# A minibinder against a TetR/AcrR family regulator

The target is a bacterial TetR/AcrR family transcriptional regulator.

Target sequence: MRNTRPPRKEREYRQRRSEILKTALALFSEKGFHGTSMQEIAEKSEFAVGTLYNFFANKDEIYKTLITDTADQFHFSLMKVLQTRTGELSRLKACVEAKTRVFLENMDSVRIYFAETQGATIHIKTGLDQEIRTRYEEYLQKLAGVFQSGMKKKLFREQDPYLLALTLDSISTAFLVAHMESPDRHPFDAETIMDIFLNGASKTGGAGNEKMDMAFRMDTDQTPSPSGALRGRRRGESGR

Starting binder: DDNNDFFFFFFFFNMDNIVEALNKGNGNKYSSDSLSSLIEYLESIKKRVRQRFDGRVSRIVIFFLDSMIDFFKSMK

Here is the predicted structure of the unmutated complex.
Amino acid sequence: MRNTRPPRKEREYRQRRSEILKTALALFSEKGFHGTSMQEIAEKSEFAVGTLYNFFANKDEIYKTLITDTADQFHFSLMKVLQTRTGELSRLKACVEAKTRVFLENMDSVRIYFAETQGATIHIKTGLDQEIRTRYEEYLQKLAGVFQSGMKKKLFREQDPYLLALTLDSISTAFLVAHMESPDRHPFDAETIMDIFLNGASKTGGAGNEKMDMAFRMDTDQTPSPSGALRGRRRGESGR
Amino acid sequence: DDNNDFFFFFFFFNMDNIVEALNKGNGNKYSSDSLSSLIEYLESIKKRVRQRFDGRVSRIVIFFLDSMIDFFKSMK
């Protein structure tokens, strides 16, 4: 929308700032946070170092901006899909899909964030650890609300909705981390995660989880995609 | 070598998030039966992961699941 286009100097400032961030991300990814200097960032982005300091006070501020921008992308994308009016199971699947997409689009930022987690002086020094945890708590509470809503509709067995949300989130994170370390080893998508999560409640030769298994497998595919036919599930969708 | 330790960083981060969420959101009000049900559910997920994946993917996901199970067992 061009009706509120910012002035030329503001657009040039934002473009220059974005170029610095892109350059810094590439350097942090190649050499690590500690192995990169402000002078190196300035040289690679073709700025005098004094000019770089007009945009960022130090390397810590650049790092915090990169990670915060990524955290905001996760938060916006996940909260958006969780707020839709679709069914609870559709929202859970869309949430894992959005998480997967944002994760894959921002792997460099995710990688440098977790590389700094051990010995995490910069995360505490900048307040980044608390900012990330606040976003995570908001997301987790929203995701738990979807599970709680589904329980009221008898789609899920009675269980603590926060524990279910945490379980889904942890499993999806574990699979994405495994993919990041070995990207050409296995196909990976949100449907696989959801199948493991929902069908992992299935009992083979035991008792105790049959109700959860049945609830998790009810008609999750009854709203077909524009390009898709009904997808087969064991529950009553024979051959699909 | 730093890449080989990468999933340990995820482990420590994930456990910190679990503890924080439980302390902030729900407190320590779970019954032994509820925790046993959750642990049994997580064990069934582990079985499914072993059936569908091998090697490093299976090890990483199983490690996360075992950590969660051990934590919930400690709450009983």

The structures are computational predictions, and every outcome is calculated from the modelled interface rather than measured.

## The nonpolar surface from target I171 to F197

Round 1 makes the binder substitutions K47F, F53I and L65S, and the result ranks worse than the starting design, which remains the incumbent. Loop residue F53 lies against target F175, T192 and I196, and isoleucine gives up T192. In helix 3, serine only grazes target I171, which leucine had covered. Position 47 makes no lasting contact either way. The binder shifts, and thinner nonpolar packing may explain the decline.

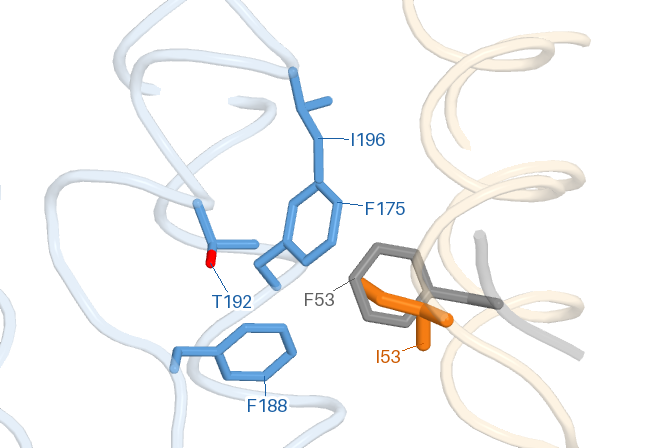
F53I beside target F175, T192 and I196, with the old side chain gray, the new one orange and the target's residues blue. The close-ups each come from a single predicted structure, whose polar contacts are dashed; some don't hold up in repeat predictions, and the text doesn't count them.

Round 2 combines F10I, Y41E, V49T and F72L and is far less likely to bind, by the model. No reliable pose emerges. The aromatic residues replaced span the interface: F10 meets target F114, T173 and V177, Y41 meets F197, G200 and A201, and F72 meets L163. Glutamate may suit the uncharged patch at 41 badly, but the substitutions cannot be judged separately.

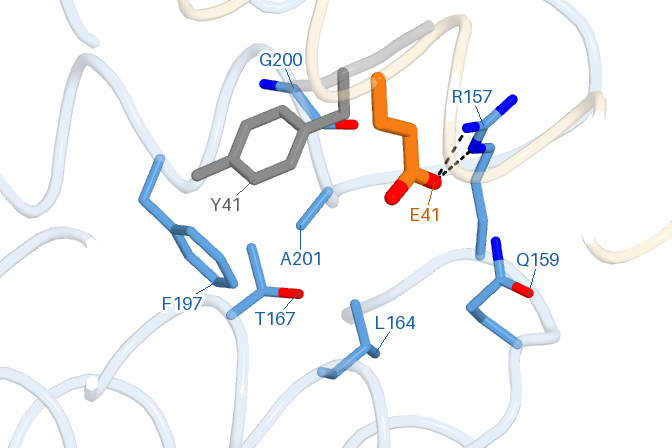
Y41E near target F197, G200 and A201.

## Helix 1 and target F114

With F10Q and L42F, round 3 is a much poorer predicted binder, and the model cannot place it with confidence. Glutamine brings a polar amide to the largely nonpolar patch around target F114 and V177. Phenylalanine adds bulk in helix 2, where L42 only brushed target T167. Either could be responsible.

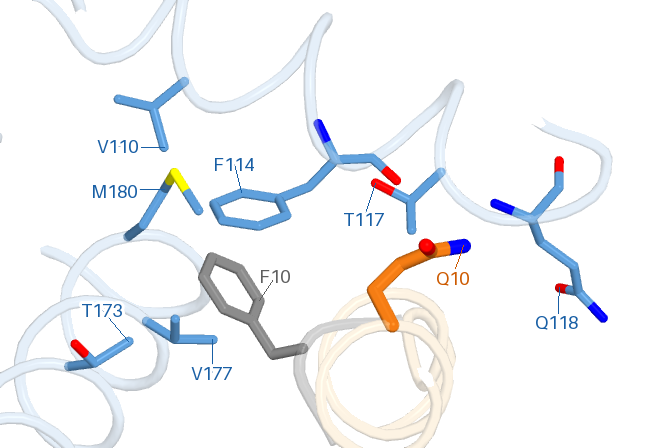
F10Q, laid onto the earlier design's pose, near target F114, T173 and V177.

In round 4, F10Y, S34D and K47R are disfavored by the calculation. Tyrosine still rests on target F114 and T173 but loses V177. Aspartate drops the hydrogen bond from binder S34 to target Q159, and its charge may be unwelcome near target D160. Position 47 again has no stable partner.

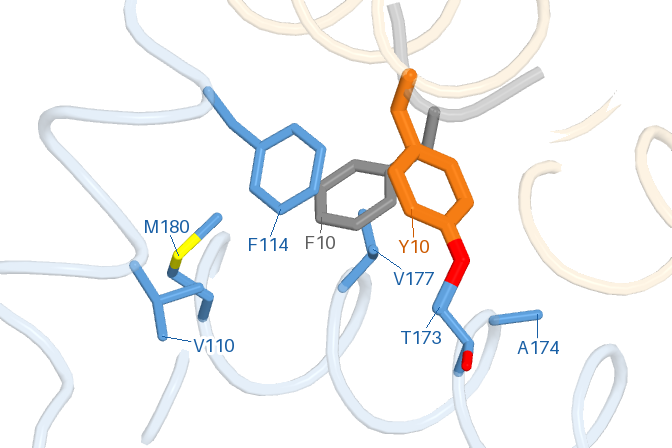
F10Y with target F114, T173 and V177.

Round 5 tries F10A, F13Y, Y30D and L38V, and ranks far worse, with no dependable pose. Besides shrinking position 10, it adds a hydroxyl to the ring that lay on target Y113 and F114. It also cuts back Y30 and L38, which both covered target L163. Y30 donated or accepted a hydrogen bond at target D160, which an aspartate would tend to repel.

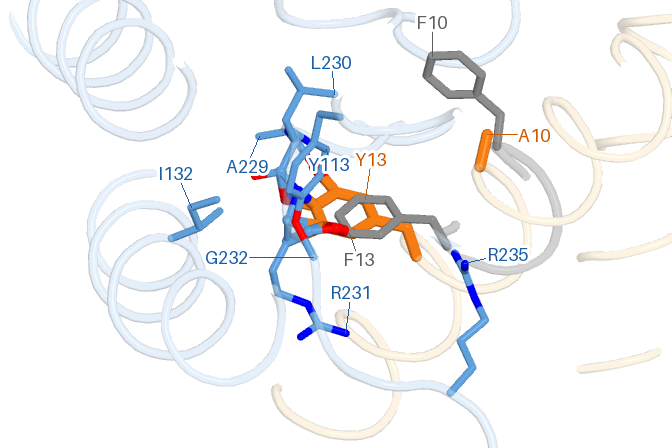
F13Y and F10A, drawn with target Y113, I132 and residues between A229 and R235.

The pair N14R and I45A makes round 6 a poorer predicted binder. N14 had only a glancing contact with target S170, and arginine finds no partner. Alanine loses the packing of I45 against target I171 and G200, plausibly leaving a gap beneath helix 2. As the binder moves, its R48 gains a hydrogen bond to the backbone of target I196, but its R56 loses a salt bridge to target E181.

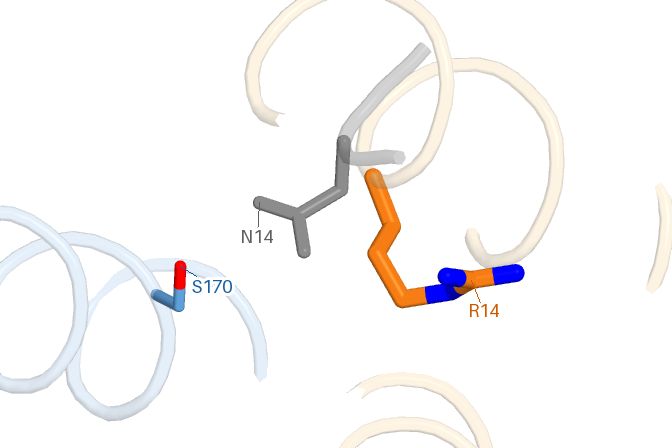
N14R beside target S170.

## Helix 2 and the loop before it

Round 7 brings Y30E, Y41I and R48G, which the calculation strongly disfavors. Glutamate loses the tyrosine's hold on target D160 and L163. I41 keeps target G200 and A201 but neither packs against F197 nor bonds to its backbone. Glycine abandons target N199 and may loosen helix 2. In the shifted pose, binder I45 also leaves target I171.

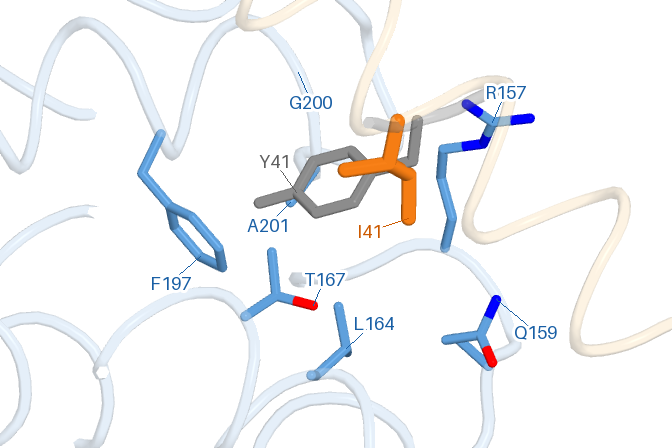
Y41I near target F197, G200 and A201.

Round 8 pairs F10A with Y41I and is more likely to bind, by the model, so it becomes the incumbent. Alanine retains target F114 and V177 while releasing T173, and I41 again sits on target G200 and A201. The binder repositions, bringing its F9 onto target F114 and its N14 onto S170, though its F72 leaves target L163. Smaller side chains may let the helices settle differently. Both substitutions appeared earlier in losing combinations, so a group's outcome is no verdict on each member.

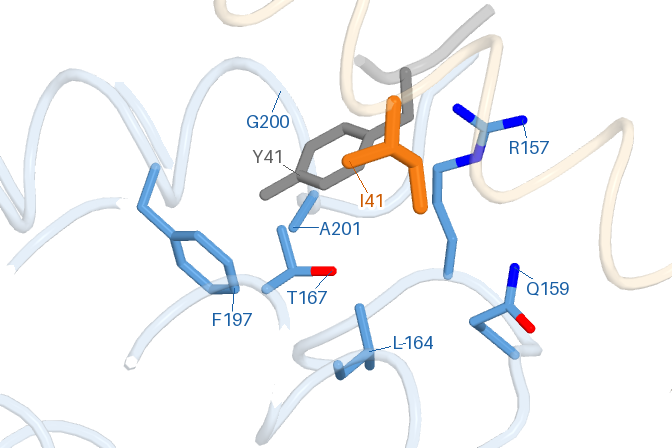
Y41I with target R157, F197, G200 and A201.

N17L, Y30E and S37D leave round 9 ranking far worse than the new incumbent. Leucine keeps target Y136 and adds R133, while position 37 stays peripheral. Glutamate at 30 once more loses target D160 and L163, and the displaced binder forfeits the hydrogen bond from its S34 to target Q159. The resemblance to round 7 suggests that an acid is a poor replacement for Y30.

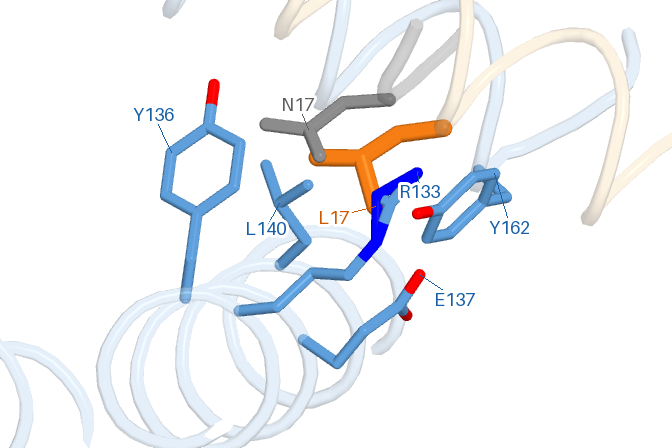
N17L near target R133 and Y136, with the old binder laid onto the new pose.

Round 10 introduces F12E, S34L and F53A, and the calculation favors it. All three carry forward. In helix 1, glutamate turns packing against target Q118 into a hydrogen bond, a natural match for an amide. Leucine trades the serine's side-chain hydrogen bond for packing on target Q159, while the backbone hydrogen bond survives. Alanine at 53 gives up target F175, T192 and I196, so that packing is dispensable here and may not have been the trouble in round 1.

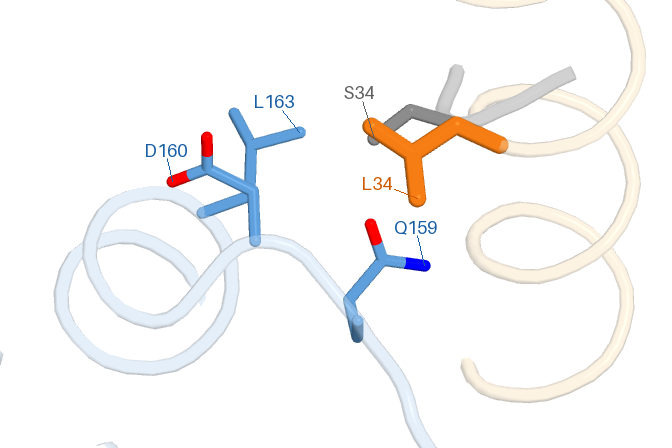
S34L beside target Q159, D160 and L163.

## The aromatic side chains and their neighbors

Round 11, with F6P, F13R, E20D and I41L, is a far poorer predicted binder and has no trustworthy pose. Proline removes a ring that spanned target R111, F114, V177 and M180, and it can disrupt helix 1. Arginine puts a charge where F13 met target Y113 and F114. Aspartate shortens the side chain that paired with target R133, and leucine reshapes the contact with target G200 and A201.

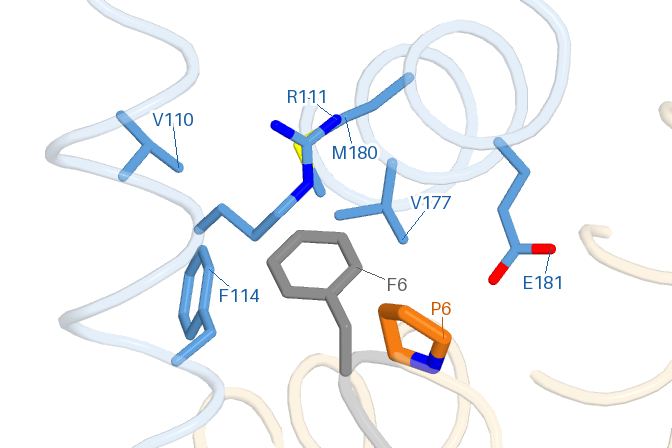
F6P near target R111, F114, V177 and M180.

The calculation strongly disfavors the Y30F, L34T and I60T of round 12. Phenylalanine still lies on target D160 and L163, so the contacts say little about the missing hydroxyl. T34 loses both the packing and the backbone hydrogen bond at target Q159, and T60 keeps target A178 but loses E181. The pose changes, and binder E40 parts from its salt-bridge partner, target R157. A weaker grip around Q159 is a plausible cause.

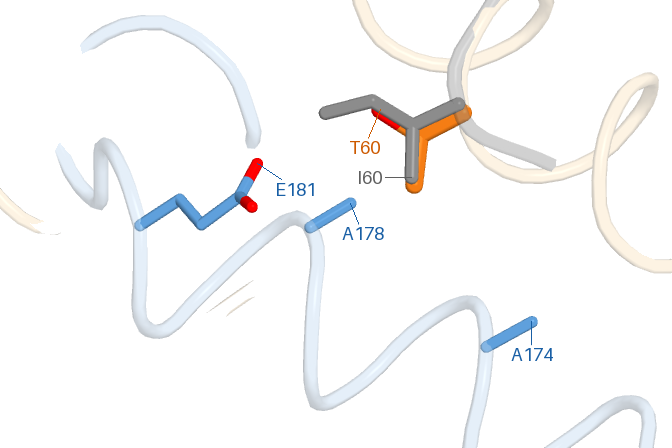
I60T with target A174, A178 and E181.

Round 13 applies L38V, E40T, I41A and F64N and ranks far worse, leaving the binder's placement uncertain. The helix 2 substitutions shorten side chains that covered target Q159, L163, G200 and A201, and remove the charge that paired with R157. In helix 3, a polar amide replaces the ring over target A174. The combined loss of nonpolar surface is probably too great.

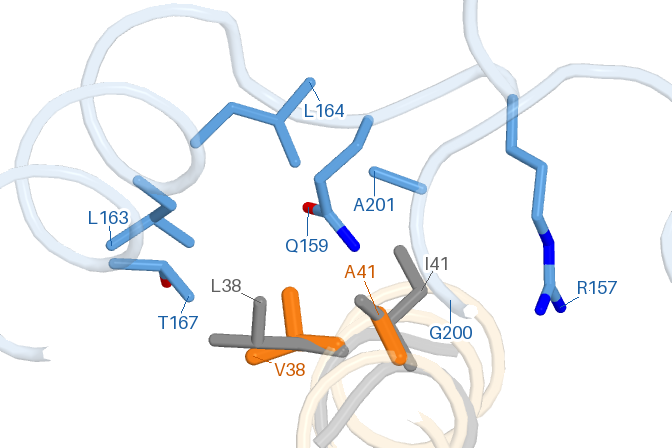
I41A and L38V, laid onto the earlier design's pose, near target Q159, L163, G200 and A201.

F13L, L22W, L42K and V49A make round 14 much less likely to bind, by the model, and again no pose is convincing. Leucine removes the ring beside target Y113 and F114. Binder L22, L42 and V49 hardly reached the target, so the added bulk, new charge and smaller side chain may instead disturb the binder's own fold.

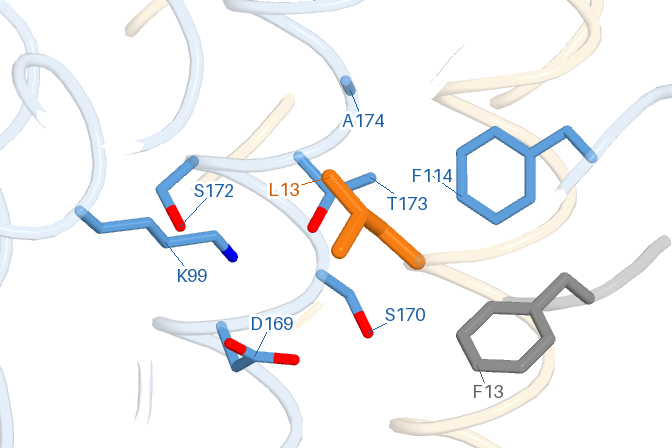
F13L, laid onto the earlier design's pose, with target F114, S170 and T173.

Round 15 carries F9N, E12R, Y30D and F64G and is a much poorer predicted binder, without a reliable pose. F9 had covered target F114, A115 and Q118, and E12 had bonded to Q118. Position 30 again turns acidic beside target D160, while glycine strips the cover from target A174 and may destabilize helix 3.

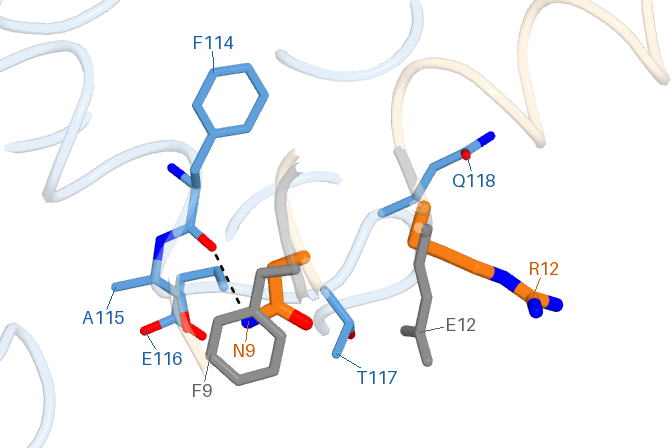
F9N and E12R near target F114, A115 and Q118.

## The central surface from target Y162 to A178

Round 16 makes D5R, I18F, I60V and F63R, ranks better, and replaces the incumbent. Where I18 merely skimmed target L166 and S170, phenylalanine packs against Y162, L163 and L166. Filling this hydrophobic patch is an attractive explanation, though it is not tested alone. R5 newly reaches target A115, V60 keeps A178 while releasing E181, and position 63 stays clear of the target. Binder F13 leaves target F114 and gains I132 and R133, and binder N14 gains a hydrogen bond to target Y136.

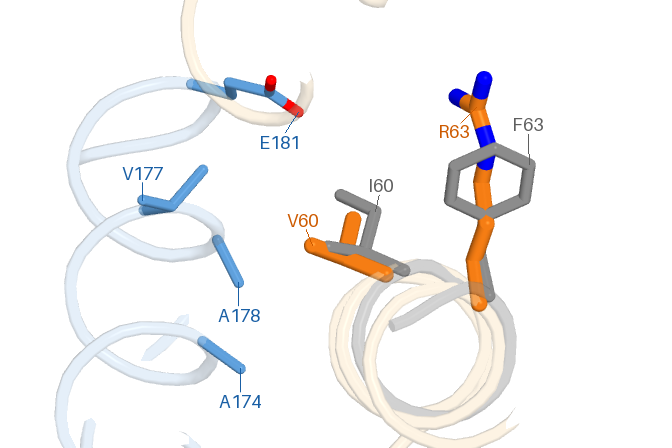
I60V and F63R, drawn with target A174, V177, A178 and E181.

In round 17, N14P, I41L, I45L and V61A are strongly disfavored by the calculation, and no credible pose is found. Proline removes hydrogen bonds to target Y136 and S170 and probably kinks helix 1. The leucines alter the shapes fitted to target G200, A201, I171 and F197, and alanine reduces the side chain covering target A174 and F175.

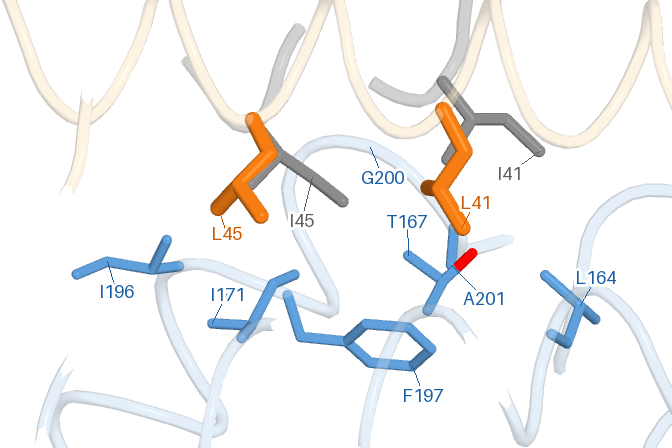
I41L and I45L, laid onto the earlier design's pose, near target I171, F197, G200 and A201.

## The interface as a whole

The best design is that of round 16, a far better predicted binder than the start, with a confidently modelled interface. It carries D5R, F10A, F12E, I18F, S34L, Y41I, F53A, I60V and F63R.

Final binder: DDNNRFFFFAFEFNMDNFVEALNKGNGNKYSSDLLSSLIEILESIKKRVRQRADGRVSRVVIRFLDSMIDFFKSMK

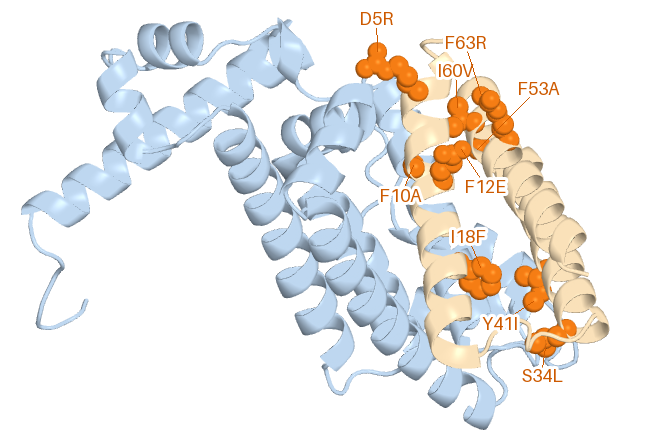
The whole final complex, with the target pale blue, the binder pale orange and the side chains that differ from the start as orange spheres.

The predictions favor broad nonpolar coverage with side chains of fitting size, although no substitution was tested alone. In helix 1, binder F6, F9 and a small A10 surround target F114, F13 lies on target I132, R133 and Y136, and F18 covers target Y162, L163 and L166. The loop's Y30 meets target D160 and L163. Leucines at binder 34 and 38 hold target Q159, and isoleucines at 41 and 45 fit target G200, A201, I171 and F197. In helix 3, binder V57, V60, V61, F64 and L65 cover the target from S170 to A178.

Polar partners complete the favored arrangement. Binder N14 and N17 supply hydrogen bonds around target Y136, D16 and E40 pair with target R133 and R157, and R48 and R52 pair with target D195.

The calculations disfavor every combination that puts an acid near target D160, places proline in helix 1, replaces binder F13, Y30 or F64, or shrinks binder L38 or I45. They favor smaller residues at 10, 41 and 53 only in certain combinations, with the surrounding nonpolar side chains kept in place.